User: What surface of the target does this binder cover? The target is an Mth938-like domain-containing protein, and the binder is a 94-residue minibinder.

Target: MAVPKIDSYHFGMIVIDGRPYLRDVIIYPDRVEGKWWREEGHSVAPADVWEVLQSPPEVLVIGQGSAGRMEVPDETRQRLRQAGIEVIAEPTARACETYHRLCEKRRVVAALHLTC

Starting binder: SRGLLRNPVDDFIRWVEQVAEELGEDASPEQIRRIAESLAGDFFERMRVLKREFEEAVERGDEERIAELEAANSELFDEFERRIVRRLVERRRQ

In silico complex, binder last:
Amino acid sequence: MAVPKIDSYHFGMIVIDGRPYLRDVIIYPDRVEGKWWREEGHSVAPADVWEVLQSPPEVLVIGQGSAGRMEVPDETRQRLRQAGIEVIAEPTARACETYHRLCEKRRVVAALHLTC
Amino acid sequence: SRGLLRNPVDDFIRWVEQVAEELGEDASPEQIRRIAESLAGDFFERMRVLKREFEEAVERGDEERIAELEAANSELFDEFERRIVRRLVERRRQ
Repeated sequence: MAVPKIDSYHFGMIVIDGRPYLRDVIIYPDRVEGKWWREEGHSVAPADVWEVLQSPPEVLVIGQGSAGRMEVPDETRQRLRQAGIEVIAEPTARACETYHRLCEKRRVVAALHLTC
Repeated sequence: SRGLLRNPVDDFIRWVEQVAEELGEDASPEQIRRIAESLAGDFFERMRVLKREFEEAVERGDEERIAELEAANSELFDEFERRIVRRLVERRRQ
């Protein structure tokens, strides 16, 4: 089974399997959630990754926006670690490259903030 | 750039296709491409400017400007969706 493939990422737009997304996304191994919403726009709370916590991947790649401005608080990192998830948080262009490198080798979820 | 890149016109073509599908418009591939080619350059140039302005505002810690740029980004997407819709509708007259 083929995992989702990122065709391109630009500030504010990502194309995955030929489909454009203009809002933040979560890429699961078997689908793309095209409307990733967070309570705080530049911070990832445990509630914002609840489904990830319920079905843990090996790796969660977090795209922190183009300038890396979106934070992943210690509380969230601890909850993910307790679930056995390796967290990689990077500016989104780099996060896309990390996802590409890992996605066929491991069970990876990517949560990507597309703008600032 | 790496292998995750960039086909700006191809990416814009997919957006035009998505809008056409949402409207129930049966536009040909050539009509879709023509619309995308007419809009994509302006779109990506304005996105490049927004990104640069955002990066500068972040560098100086200008939170008010950052909020303005977030709003401008949202408005830009809305503007271009409307322009795509208009071009799709107008193509019927040709």

Expert: Its three helices cover strands and loops from target S8 to L22, including H10, F11 and M13, and reach R69 and C116. Every structure and outcome here comes from computation, with nothing measured.

User: Would you keep the F44→M variant or drop it?

Expert: Either way; predicted binding doesn't shift, so the starting design remains the baseline, the best so far. F44, in binder helix 2, rests against target H10. Methionine loses that contact, which seems dispensable.

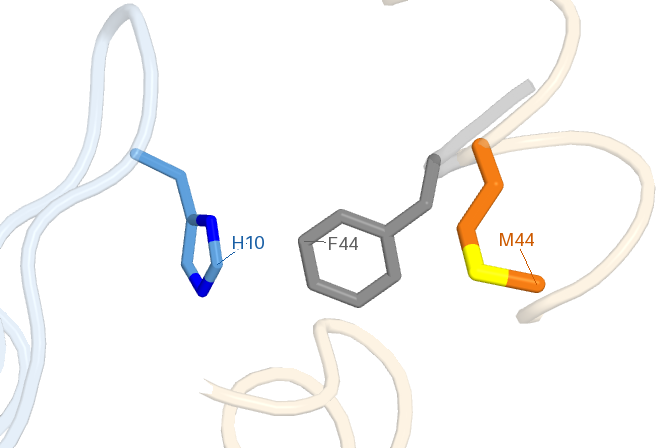
F44→M beside target H10, with the old side chain gray, the new one orange and target residues blue. Throughout, dashed lines are the polar contacts of just the one model drawn; only those that persist from model to model count as bonds in the text.

User: Is V58→Q likely to be harmful?

Expert: No, it is predicted to be neutral. In helix 2, valine only grazes target R69. Glutamine lies against target R69 and C116 and hydrogen-bonds to H42 and the C116 backbone. Those bonds may merely repay the cost of displacing water.

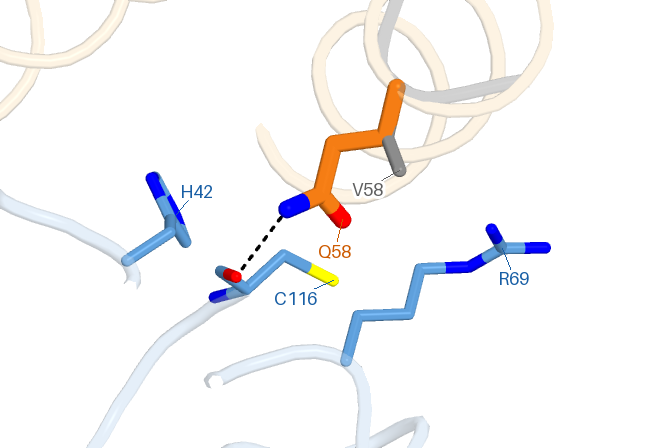
V58→Q with target H42, R69 and C116, the old binder overlaid on the new pose.

User: Any binding penalty from L4→Y?

Expert: None is predicted, and no bonus either. Leucine, in the binder's opening loop, touches target C96, E97 and H100. Tyrosine keeps C96 and trades the others for I6 and S8, apparently an even exchange.

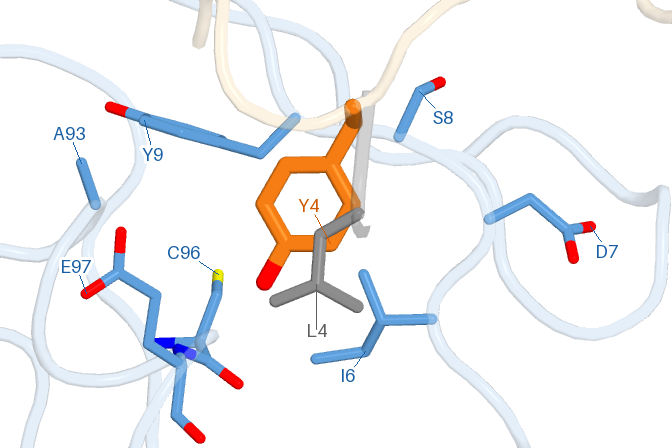
L4→Y near target I6, S8, C96 and E97.

User: Does the variant with V19→I and F54→L bind less well than the baseline?

Expert: No, about as well in the model. Binder position 19, in helix 1, makes no lasting target contact either way. In helix 2, leucine keeps phenylalanine's contact with target C116 and adds F11, while binder V58 settles against target R69.

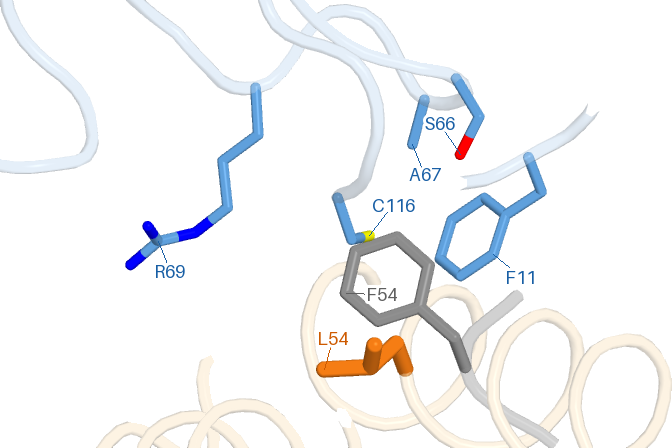
F54→L with target F11, R69 and C116.

User: Would D11→E hurt how this binder sticks?

Expert: Yes, it's predicted to hurt. D11, in binder helix 1, hydrogen-bonds to target S8 and H10 and touches V15. With glutamate, the binder cannot be placed reliably. The charge is unchanged, so the extra length is the likely problem.

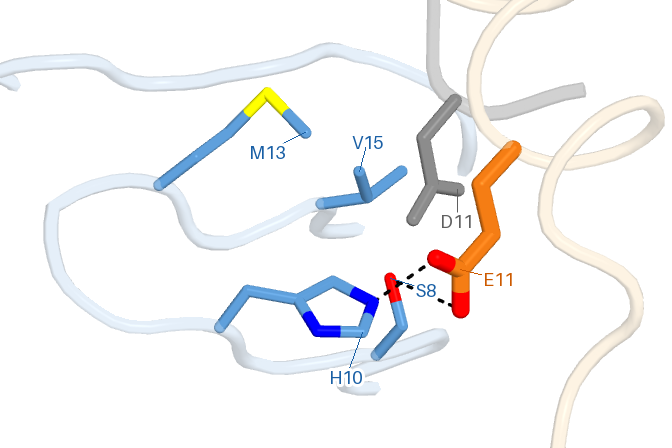
D11→E with target S8, H10, M13 and V15.

User: Predict the outcome of L4→A on complex formation.

Expert: It is predicted to be unaffected. Alanine gives up the loop's leucine contacts with target C96, E97 and H100. Since tyrosine is also tolerated, this side chain probably contributes little.

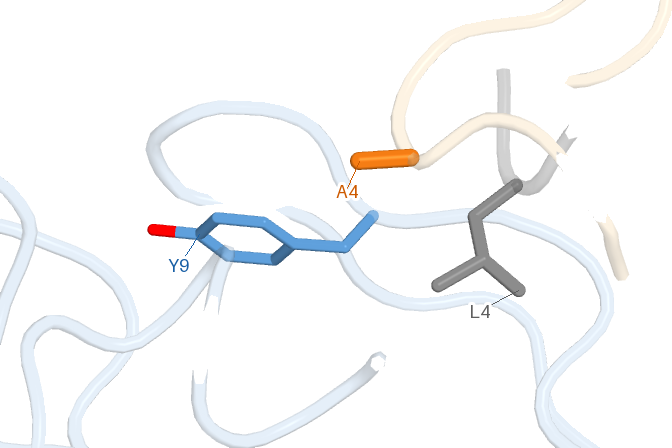
L4→A near target Y9, the old binder overlaid on the new pose.

User: Keep or drop R14→F?

Expert: Either way; computed binding holds level. Arginine in helix 1 lies over target G18 and P20, whereas phenylalanine covers V15 and G18. The positive charge appears unnecessary here.

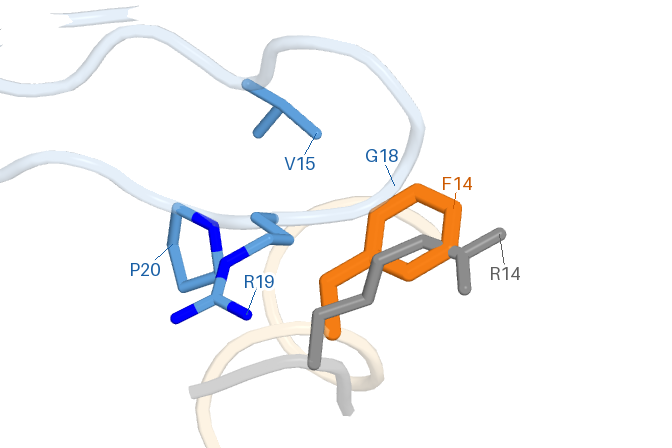
R14→F with target V15, G18 and P20.

User: Is L76→V likely to be harmful?

Expert: No, it is predicted to be beneficial, and it enters the baseline. Neither side chain at this helix 3 position holds a target contact. Binder R6 newly touches target D7, but the contacts don't clearly explain the gain.

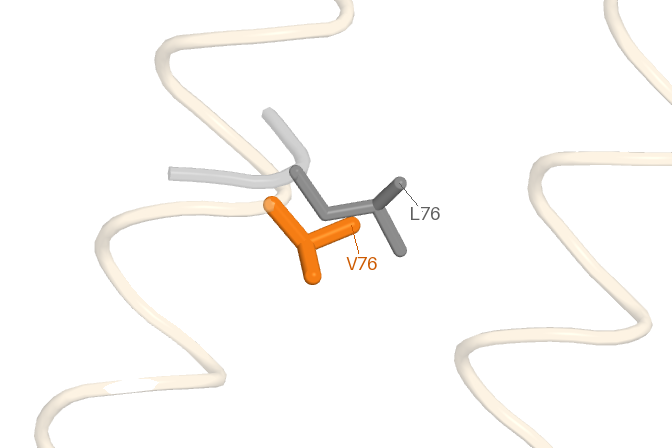
L76→V, with no target residue close enough to draw.

User: Any penalty from F54→R?

Expert: Yes, a large predicted penalty. In this baseline, binder F54 sits against target R69 and C116; with arginine, the modelled placement becomes unreliable. A positive charge plausibly suits neither a nonpolar contact nor a neighbouring arginine.

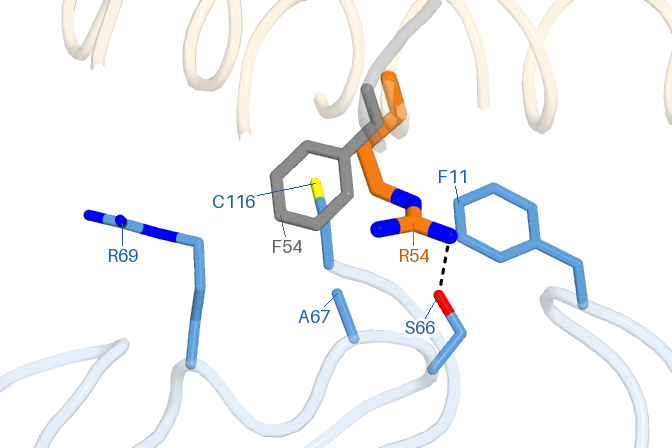
F54→R with target F11, R69 and C116.

User: Does the K51→P variant bind less well?

Expert: No, it is expected to bind about as well. Both residues touch target F11 from helix 2, and binder L50 now joins in. Lysine's charge seems optional, though proline usually strains a helix.

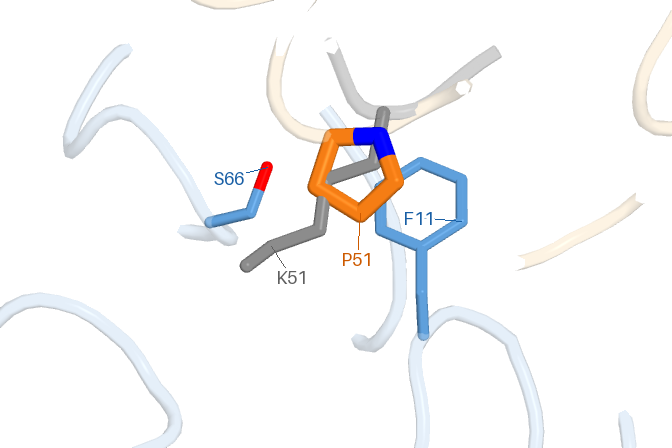
K51→P with target F11 and S66.

User: Would E63→K hurt?

Expert: Yes, it's predicted to. E63, in helix 3, forms a salt bridge with target R69 in the starting design, though it only brushes it in this baseline. Lysine makes no lasting contact, and binder L4 loses target E97. Repulsion from R69 is a reasonable explanation.

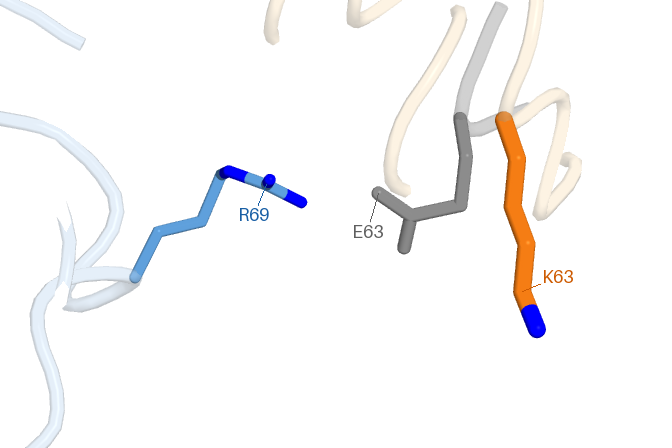
E63→K beside target R69.

User: What do S1→A and F54→L together do to complex formation?

Expert: They are predicted to leave it unaffected. The binder's first residue has no stable target contact in either form. Leucine at 54 keeps target C116 and exchanges R69 for F11.

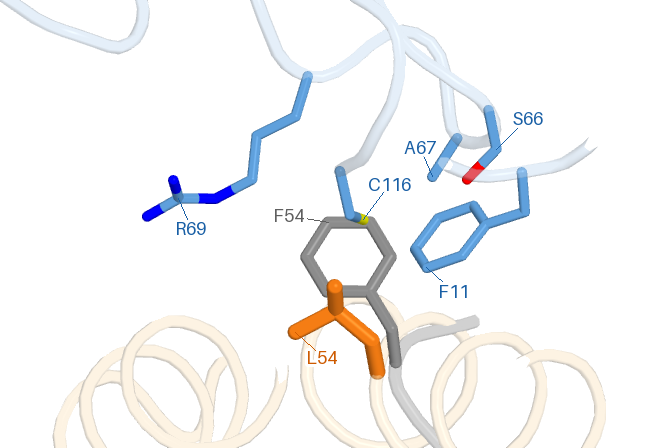
F54→L with target F11, S66, R69 and C116.

User: Would you keep F54→L alone?

Expert: Either way; predicted binding doesn't move, so phenylalanine stays. Leucine again touches target F11 and C116 in place of R69 and C116. This trial isolates the substitution and suggests that nonpolar bulk suffices without an aromatic ring.

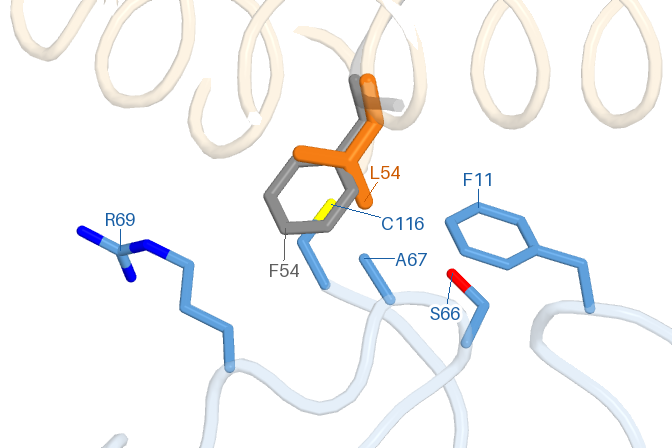
F54→L with target F11, A67, R69 and C116.

User: Is D11→S likely to be harmful?

Expert: No, it is predicted to help, and it joins the baseline. Serine preserves both hydrogen bonds, to target S8 and H10, while shedding the V15 contact. Given glutamate's result, the site seems to prefer a short polar group, perhaps because a neutral hydroxyl is cheaper to bury than a carboxylate.

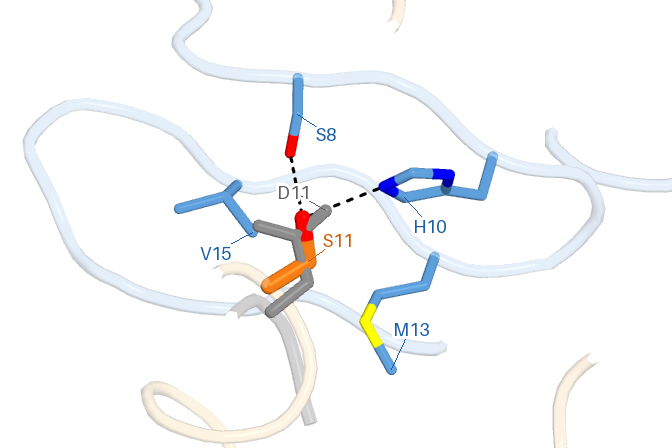
D11→S with target S8, H10, M13 and V15.

User: Any penalty from P8→E with S28→T?

Expert: None; the pair brings a predicted bonus, and both are carried forward. In helix 1, proline rests on target H10, which glutamate only skims. Binder loop position 28 has no lasting target contact before or after. Binder L4 also loses target I6, C96 and a backbone hydrogen bond with Y9. These losses don't explain the gain, and neither substitution can be credited alone.

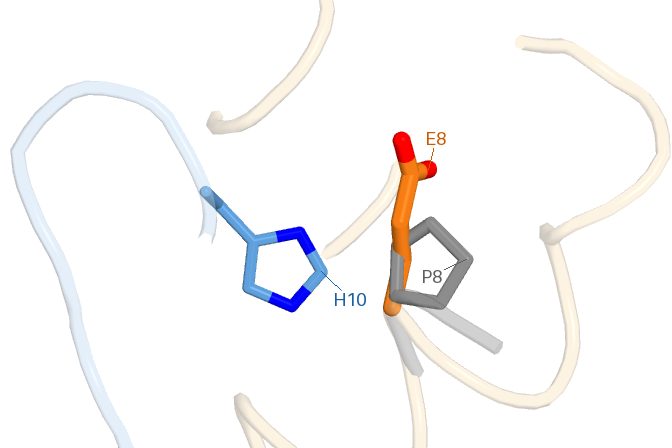
P8→E beside target H10.

User: Does the variant with R14→A and E55→K bind less well?

Expert: Yes, less well in the prediction. At binder position 14, alanine keeps target P20 and swaps G18 for V15. In helix 2, lysine loses glutamate's faint contact with target S66 and A67. Lost bulk or reversed charge could be responsible; this trial cannot separate them.

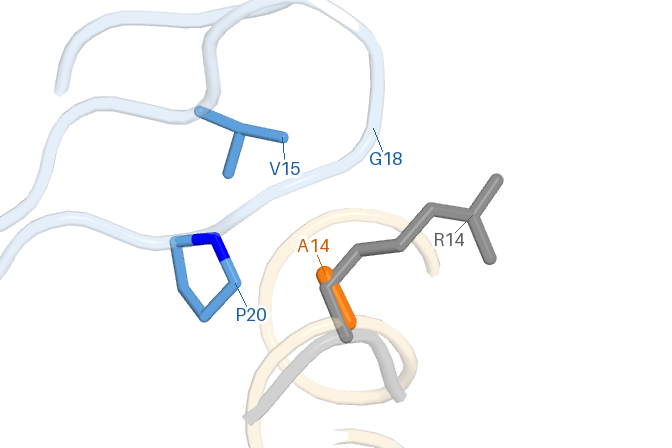
R14→A with target V15, G18 and P20.

User: Would K51→D hurt?

Expert: Yes, it's predicted to hurt badly. Aspartate still touches target F11 and adds a hydrogen bond to S66, while binder I66 loses target R69. Since proline is tolerated, the likely trouble is a carboxylate against the F11 ring, which the new bond fails to offset.

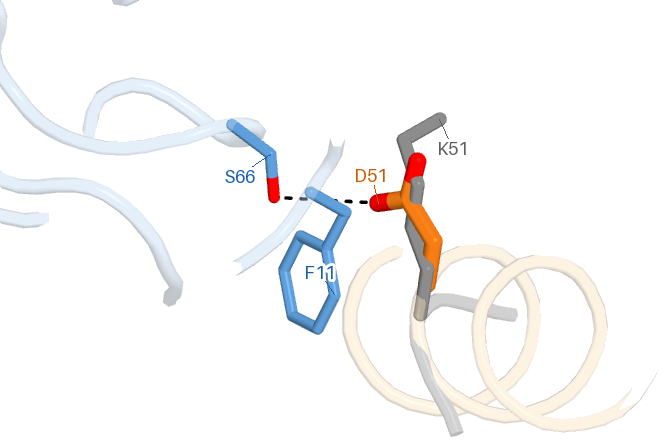
K51→D with target F11 and S66.

User: Predict the outcome of M47→Y on complex formation.

Expert: It is predicted to be strongly disfavoured. Methionine in helix 2 nestles against target F11. Tyrosine instead hydrogen-bonds to the F11 backbone and touches target M13, and the binder sits differently. The rigid ring may not fit where flexible methionine does.

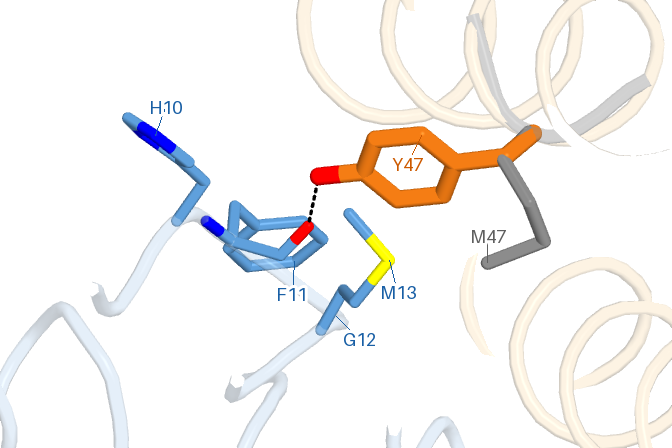
M47→Y with target H10, F11, G12 and M13, the old binder overlaid on the new pose.

User: Which design comes out best?

Expert: The one carrying P8→E, D11→S, S28→T and L76→V. Its modelled interface is confident, and it is predicted to bind far better than the start.

Final binder: SRGLLRNEVDSFIRWVEQVAEELGEDATPEQIRRIAESLAGDFFERMRVLKREFEEAVERGDEERIAELEAANSEVFDEFERRIVRRLVERRRQ

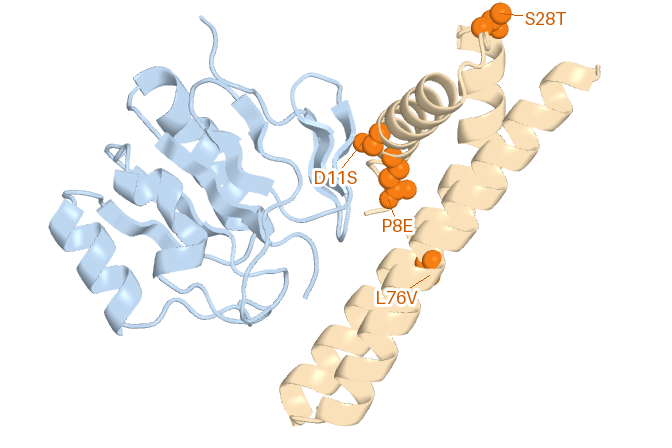
The whole final complex, with the target pale blue, the binder pale orange and side chains that differ from the start as orange spheres.

User: So what does this target want from a binder?

Expert: The predictions favor a short polar side chain at binder position 11, hydrogen-bonding to target S8 and H10. Around target F11, they favor methionine at 47, lysine's long chain or a nonpolar contact at 51, and phenylalanine or leucine at 54, which also reaches C116. Near target R69, they favor glutamate at 63, flanked by binder V58 and I66.

Binder W15, F43 and F77 supply aromatic cover over target G12, M13 and L22, although no trial varies them. Positions 4, 44 and 58 accept the substitutions tried, and 14 accepts another large side chain.

The predictions argue against glutamate at 11, tyrosine at 47, aspartate at 51, and positive charge at 54 or 63. Extra hydrogen bonds alone don't ensure a predicted gain; size and charge appear to matter more.